The SMC-Scp complex subunit ScpB from Leptotrichiaceae poses a mixed chemical problem: aromatic and aliphatic side chains lie among lysines and glutamates, so a binder must cover greasy surface while accommodating the charges around it.

The target sequence is: MDLNEIEAIIFLSDKPVPIEELADFLNKTVEETKTLLLDLKEKRENTGINLEIKEEMVKFVTNPNCGKAIQDFFNPTVKVKKLSKSSMETLTIIAFKGPITKSAIEDIKGVSVDGSIQTLLEKKLIYASGRKKSLGNPKLYEVTENFYGYVGIESKEELFNMEKAQWLKEYKEDNIEDK

The starting design, a helical minibinder of 94 residues, is: GKLSPSEYAKKTTKKGIKKYKRIAKKMIKKFKKASPKNKKLNKQGFKLAVYLFIIYPDNPEMRKIIIKLVKATLKHDLPEQQREMLETILRLLR

This is the structural model for those sequences.
């Protein structure tokens, strides 16, 4: 049992880890486990990944000092040059109707989309997600996570969990008075 | 949420139309009174328009509301990418 194993366990966890669960696994008291976690927190302080201890739970978080770099990397709109009107139309169709084949996009647009698809692939806004079970087994395209950042939606999850969005409460009768 | 947009639309169509029509109408009304520079409202309008277009693209009542919401949002200040996407939505709904 050492700090490296605790670090690895927390790293693989997608959710905050209860300190009690770590203590049970390590066969230690909660207080002994907290002491180890404070040592890990101190070791991580001047790194890109910090340990957050809150409400008897632990998780890794990014160092706040790295916020600008993280935003710049994951918001490709700052780095991606303006798309042509044709490429933006193709991207929008793929976002709404994907998984979708090239021929189906062409049916919607009435023109060839070879150039637009190549551009969108190069910029990593779409990818080939599979092949359709039909003659020729044509590629199916979908948007990448980069698409959401490009258009100013923080993630796919934000969009598809719209009914849970806190800001939507402002437009319910109880939260907004127009009269 | 592990459902594709198409699968999600099938499961929510009859439950969500009334709710989102009301929300969209309130948002459109707010756009008429708000500054074009209201970044919070403008972002909310964009997100709702995109969401409704994904979930209800073939619903005639919702199509009318989506068009109104997009037009109201386009009268406000938007990042270039968001403006282009909303203009594309209008072309696809015609």

All structures and binding outcomes here are computed predictions, not measurements. Each design is compared with the template, the best design so far, and mutations always refer to the binder.

Binder Y51 in helix 3 rests on target L159 and M162. In helix 5, R91 pairs with target E89 near K85, and L92 touches target I93. Is the binder worse after Y51H/R91N/L92V?

Yes, it is predicted to bind worse, and the start remains the template. H51 keeps target M162 and hydrogen-bonds to the L159 backbone, but N91 loses the salt bridge and V92 loses steady contact. Shorter side chains probably cover less surface, though no single mutation can be blamed.

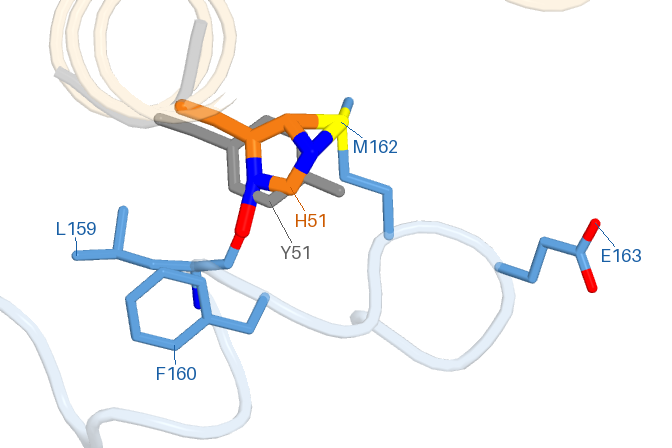
Y51H near target L159, F160, M162 and E163, with the old side chain gray, the new one orange and target residues blue. These views use one predicted model apiece and draw its polar contacts as dashes; only those that persist from model to model count as bonds in the text.

Binder I54 in helix 3 touches target F160. What's the verdict on I54F?

Favorable: predicted binding improves, and I54F joins the template. F54 reaches target A95 and F96 as well as F160, suggesting that the larger ring bridges two hydrophobic patches.

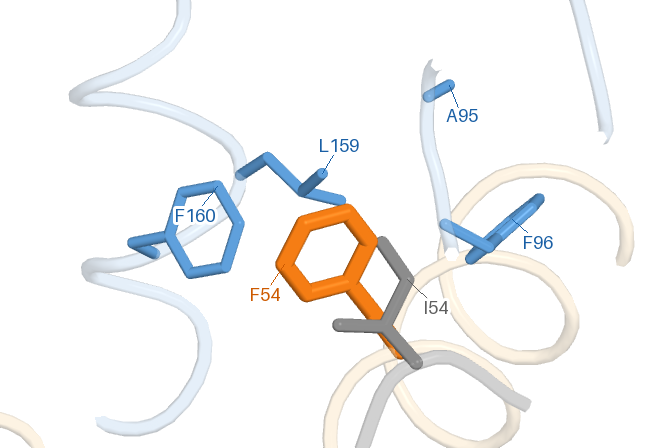
I54F with target A95, F96, L159 and F160.

Binder L41 grazes target Y171, F53 lies against target F96, and Q82 hydrogen-bonds to the target's V151 backbone. Is binding preserved, improved or reduced following L41T/F53V/Q82N?

Preserved in the prediction, so the template stays. T41 has no steady partner, but V53 still meets target F96 and N82 retains the hydrogen bond, which may explain the tolerance.

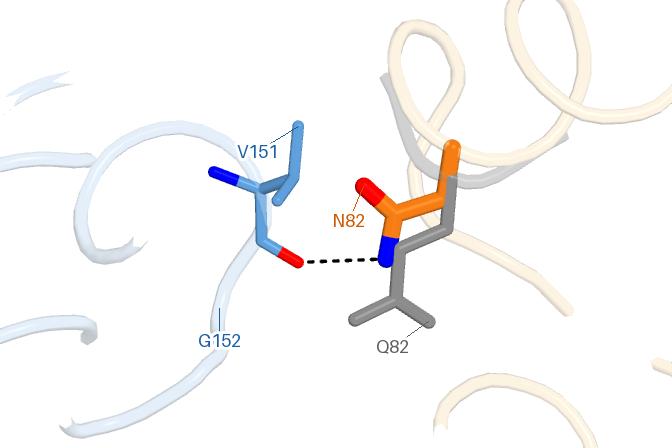
Q82N with target V151 and G152.

Binder Y8 in helix 1 has no lasting target contact. Does Y8F make a worse binder than the template?

No, predicted binding is about the same, and Y8 stays. F8 gains target F160, perhaps adding little because binder F54 already touches that ring.

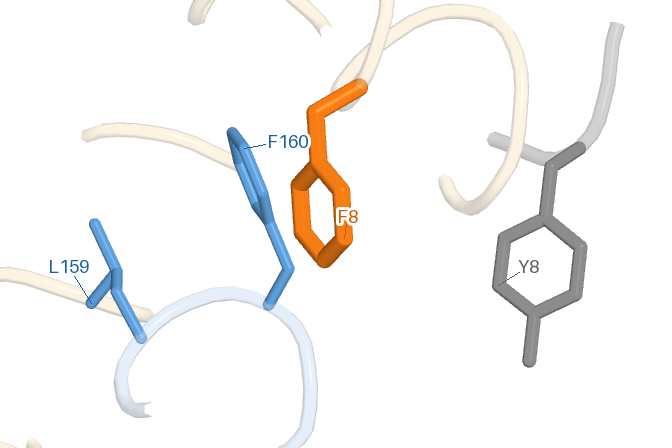
Y8F near target L159 and F160, with the old binder overlaid on the new pose.

Binder F53 in helix 3 leans on target F96. What's the verdict on F53M?

Favorable, with stronger modelled binding, and the template now carries F53M/I54F. M53 touches the same target residue, so its contacts alone do not explain the gain. Flexible methionine may fit more easily beside binder F54.

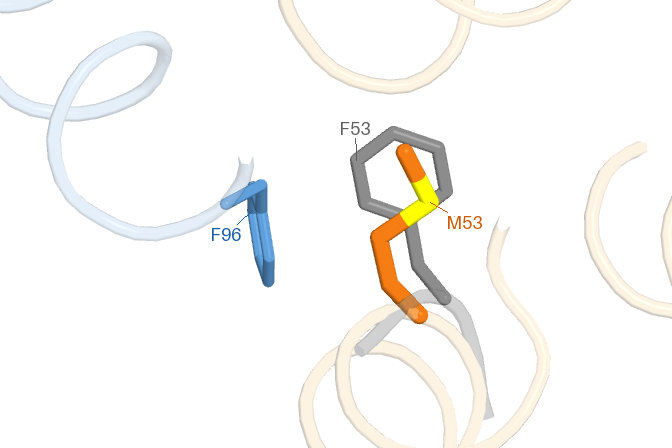
F53M with target F96.

Binder R22 in helix 2 forms a salt bridge with target D174. Is binding preserved, improved or reduced following R22K?

Preserved, as computed, and R22 stays. K22 keeps the charge but loses the bridge, suggesting that this pairing contributes little.

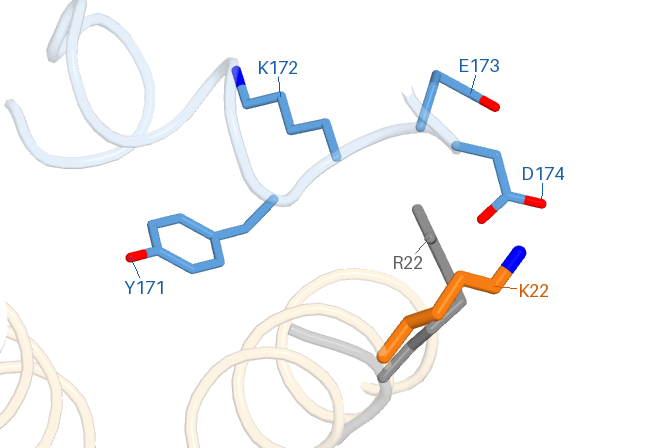
R22K with target Y171 through D174.

Binder M85 in helix 5 sits among target T92, F96, F147 and V151. Is the binder worse after M85W?

No, it is expected to bind about equally, and the template stands. W85 adds target M88 and I153 and a hydrogen bond to T92. Binder F46 and V50 each lose a hydrophobic partner, possibly offsetting those gains.

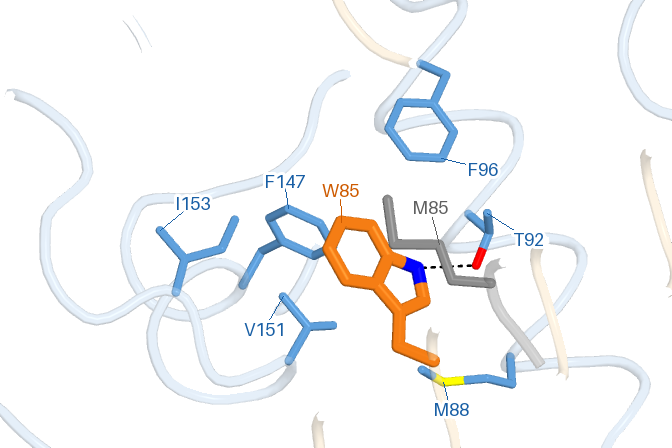
M85W with target M88, T92, F96, F147, V151 and I153.

With binder M85 in that same cluster, what's the verdict on M85F?

Neutral: predicted binding is unchanged, and M85 stays. F85 adds target M88, but binder F46 again loses target V151, and binder V50 loses target F96. Bulk here seems mainly to redistribute packing.

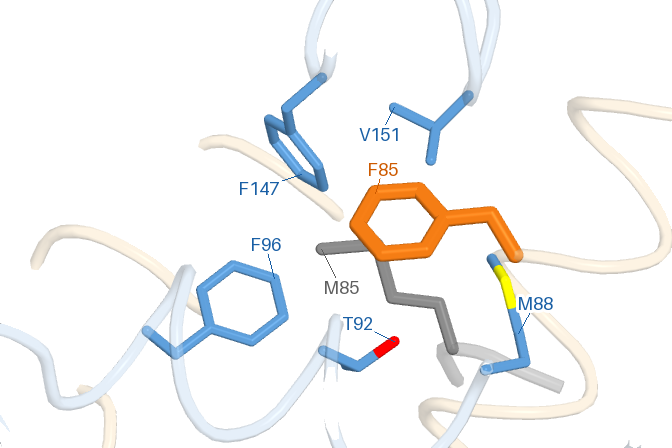
M85F with target M88, T92, F96, F147 and V151.

In this template, binder K43 in helix 3 only brushes target G152. Is binding preserved, improved or reduced following K43E?

Preserved in the model, and K43 stays. E43 makes no steady contact, so the reversed charge probably faces solvent.

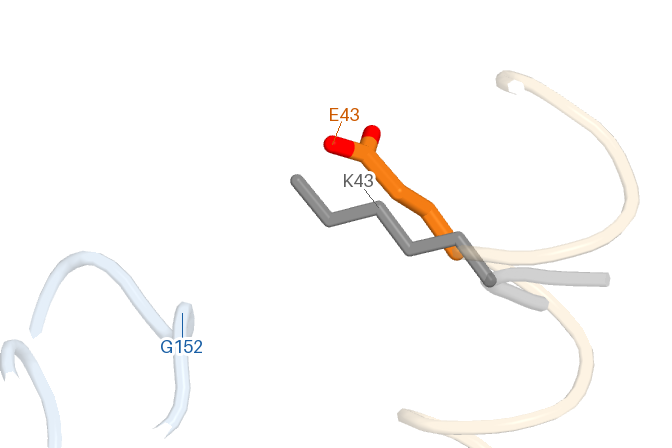
K43E with target G152.

Binder R22 still pairs with target D174. Does R22P make a worse binder?

No, predicted binding is similar, and the template is kept. P22 merely grazes target Y171. Proline often disrupts helices, but no net penalty appears here.

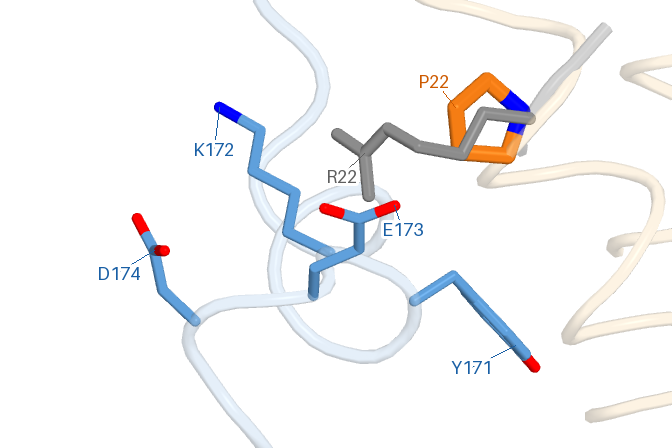
R22P with target Y171 through D174.

Binder E84 in helix 5 lies against target K85 and M88. What's the verdict on E84R?

Neutral, with computed binding unchanged, so E84 stays. R84 keeps both partners despite its opposite charge, suggesting that the contact depends on the side chain's carbon portion.

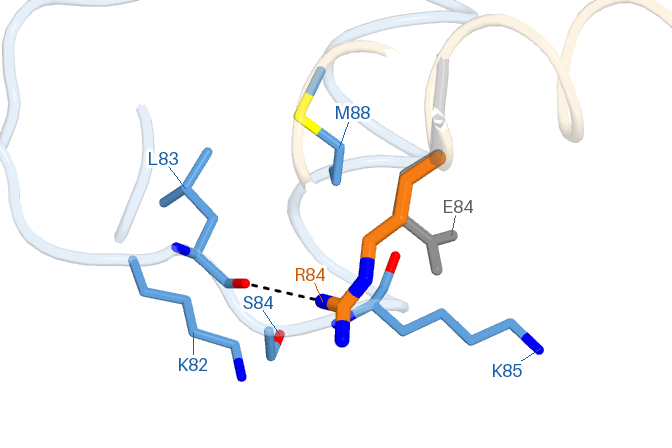
E84R near target K82, K85 and M88, with the old binder overlaid on the new pose.

R22E reverses the binder charge that pairs with target D174. Is binding preserved, improved or reduced?

Preserved, by prediction, with no change of template. E22 loses the bridge and skims target D178 and K179. Water probably screens charges at this edge.

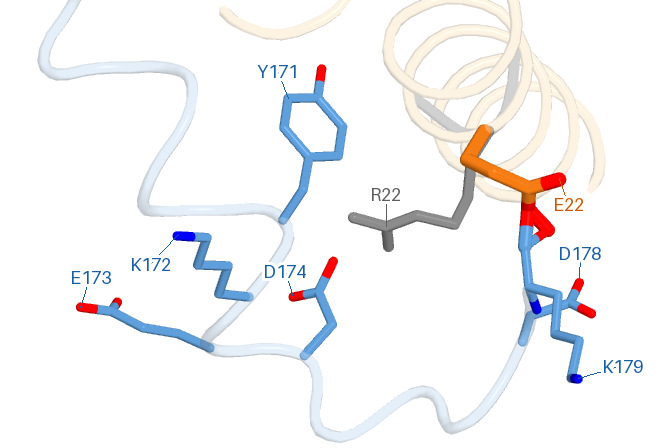
R22E with target Y171 through D174, D178 and K179.

Is the binder worse after R22Q, which replaces the partner of target D174 with a neutral amide?

No, modelled binding is about the same, and R22 stays. Q22 has no lasting contact, further suggesting that the bridge is dispensable.

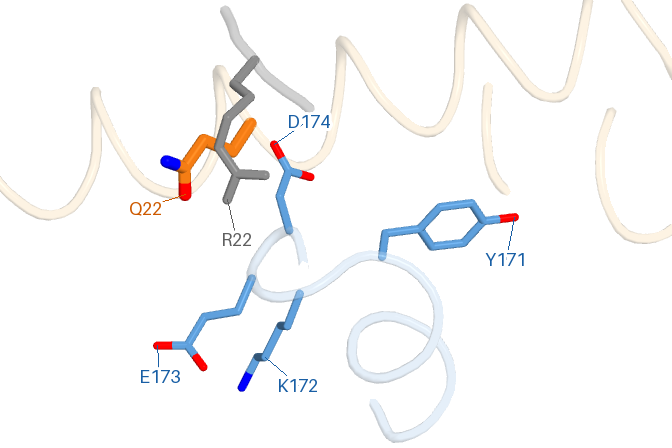
R22Q with target Y171 through D174.

Binder K47 in helix 3 forms a salt bridge with target E158. What's the verdict on K47L?

Neutral: expected binding is unchanged, and K47 stays. L47 nestles against target I153, E158 and W167, plausibly trading an ion pair for packing of similar worth.

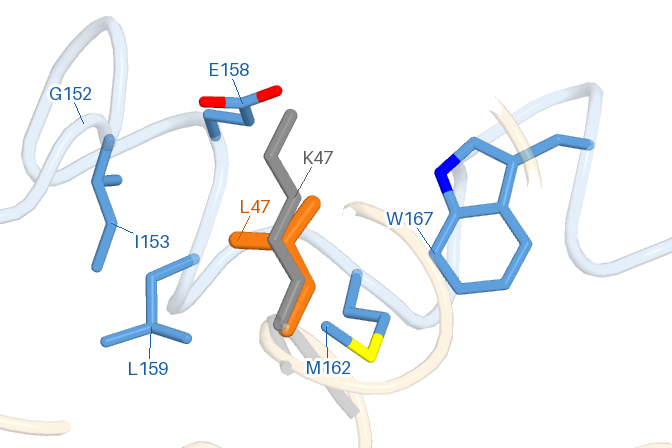
K47L with target I153, E158, L159, M162 and W167.

Binder Y20 in helix 2 lightly touches target M162, E163 and L168. Binder E84 meets target K85 and M88, while binder M85 contacts target T92, F96, F147 and V151. Is binding preserved, improved or reduced following Y20W/E84I/M85V?

Improved in the prediction, and all three enter the template. W20 settles onto the residues that tyrosine only grazes, I84 adds target E89, and V85 makes only faint contacts. Binder R91 exchanges its salt bridge with target E89 for hydrogen bonds to the target backbone at I108 and K109. Better coverage by tryptophan or a resettled helix 5 could be responsible, but no mutation is tested alone.

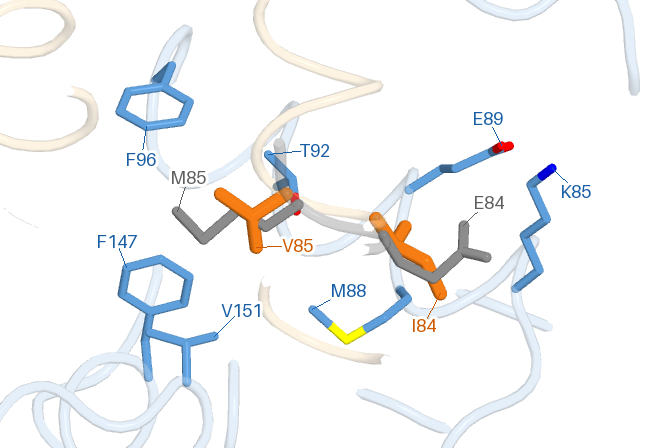
E84I/M85V with target K85, M88, E89, T92, F96, F147 and V151.

Binder Y51 now covers target L159, F160 and M162. Is the binder worse after Y51L?

No, it is predicted to bind similarly, and Y51 stays. L51 keeps those partners, so hydrophobic coverage seems sufficient without a ring or hydroxyl.

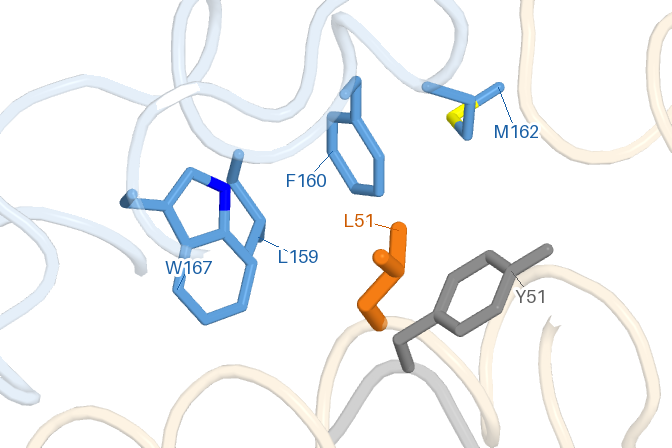
Y51L with target L159, F160, M162 and W167.

Binder M53 touches target F96, binder F54 spans target A95, F96, Y148, L159 and F160, and binder E87 brushes target K85. What's the verdict on M53V/F54I/E87D?

Unfavorable, with weaker predicted binding, so the template stands. V53 keeps target F96, I54 retains only target F96 and F160, and D87 has no steady partner. Losing the ring at 54 is a plausible cause, given the I54F result, but the other mutations may contribute.

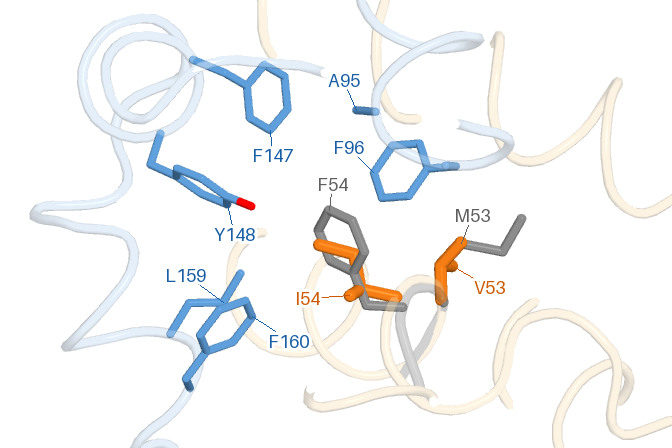
M53V/F54I with target A95, F96, F147, Y148, L159 and F160.

The best design overall carries Y20W/F53M/I54F/E84I/M85V and is predicted to bind far better than the start, with a confidently modelled interface.

Its sequence is: GKLSPSEYAKKTTKKGIKKWKRIAKKMIKKFKKASPKNKKLNKQGFKLAVYLMFIYPDNPEMRKIIIKLVKATLKHDLPEQQRIVLETILRLLR

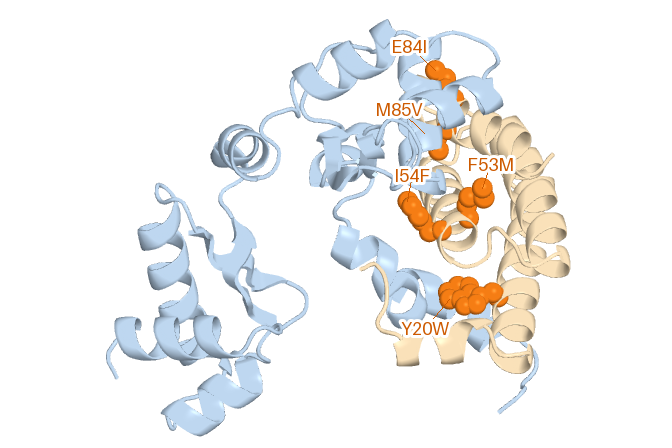
The final complex, with the target pale blue, the binder pale orange and side chains that differ from the start as orange spheres.

The predictions favor a hydrophobic face on binder helix 3, centered on target F96, L159 and F160. The clearest preferences are phenylalanine at binder position 54 and methionine at 53, while tyrosine or leucine serves at 51. On the flanking helices, they favor W20, I84 and V85 as a set. The best model also has binder I23 and M27 against target Y171, binder L92 against target I93 and F96, and binder Q82 and R91 hydrogen-bonded to the target backbone.

Changing charge alone at binder positions 22, 43, 47 or 84 brings no predicted gain, and neither does an aromatic ring at 85. The combinations to avoid, according to the predictions, are those that shrink side chains at binder positions 51, 91 and 92 together, or at 53, 54 and 87 together, both of which give up hydrophobic contact with the target.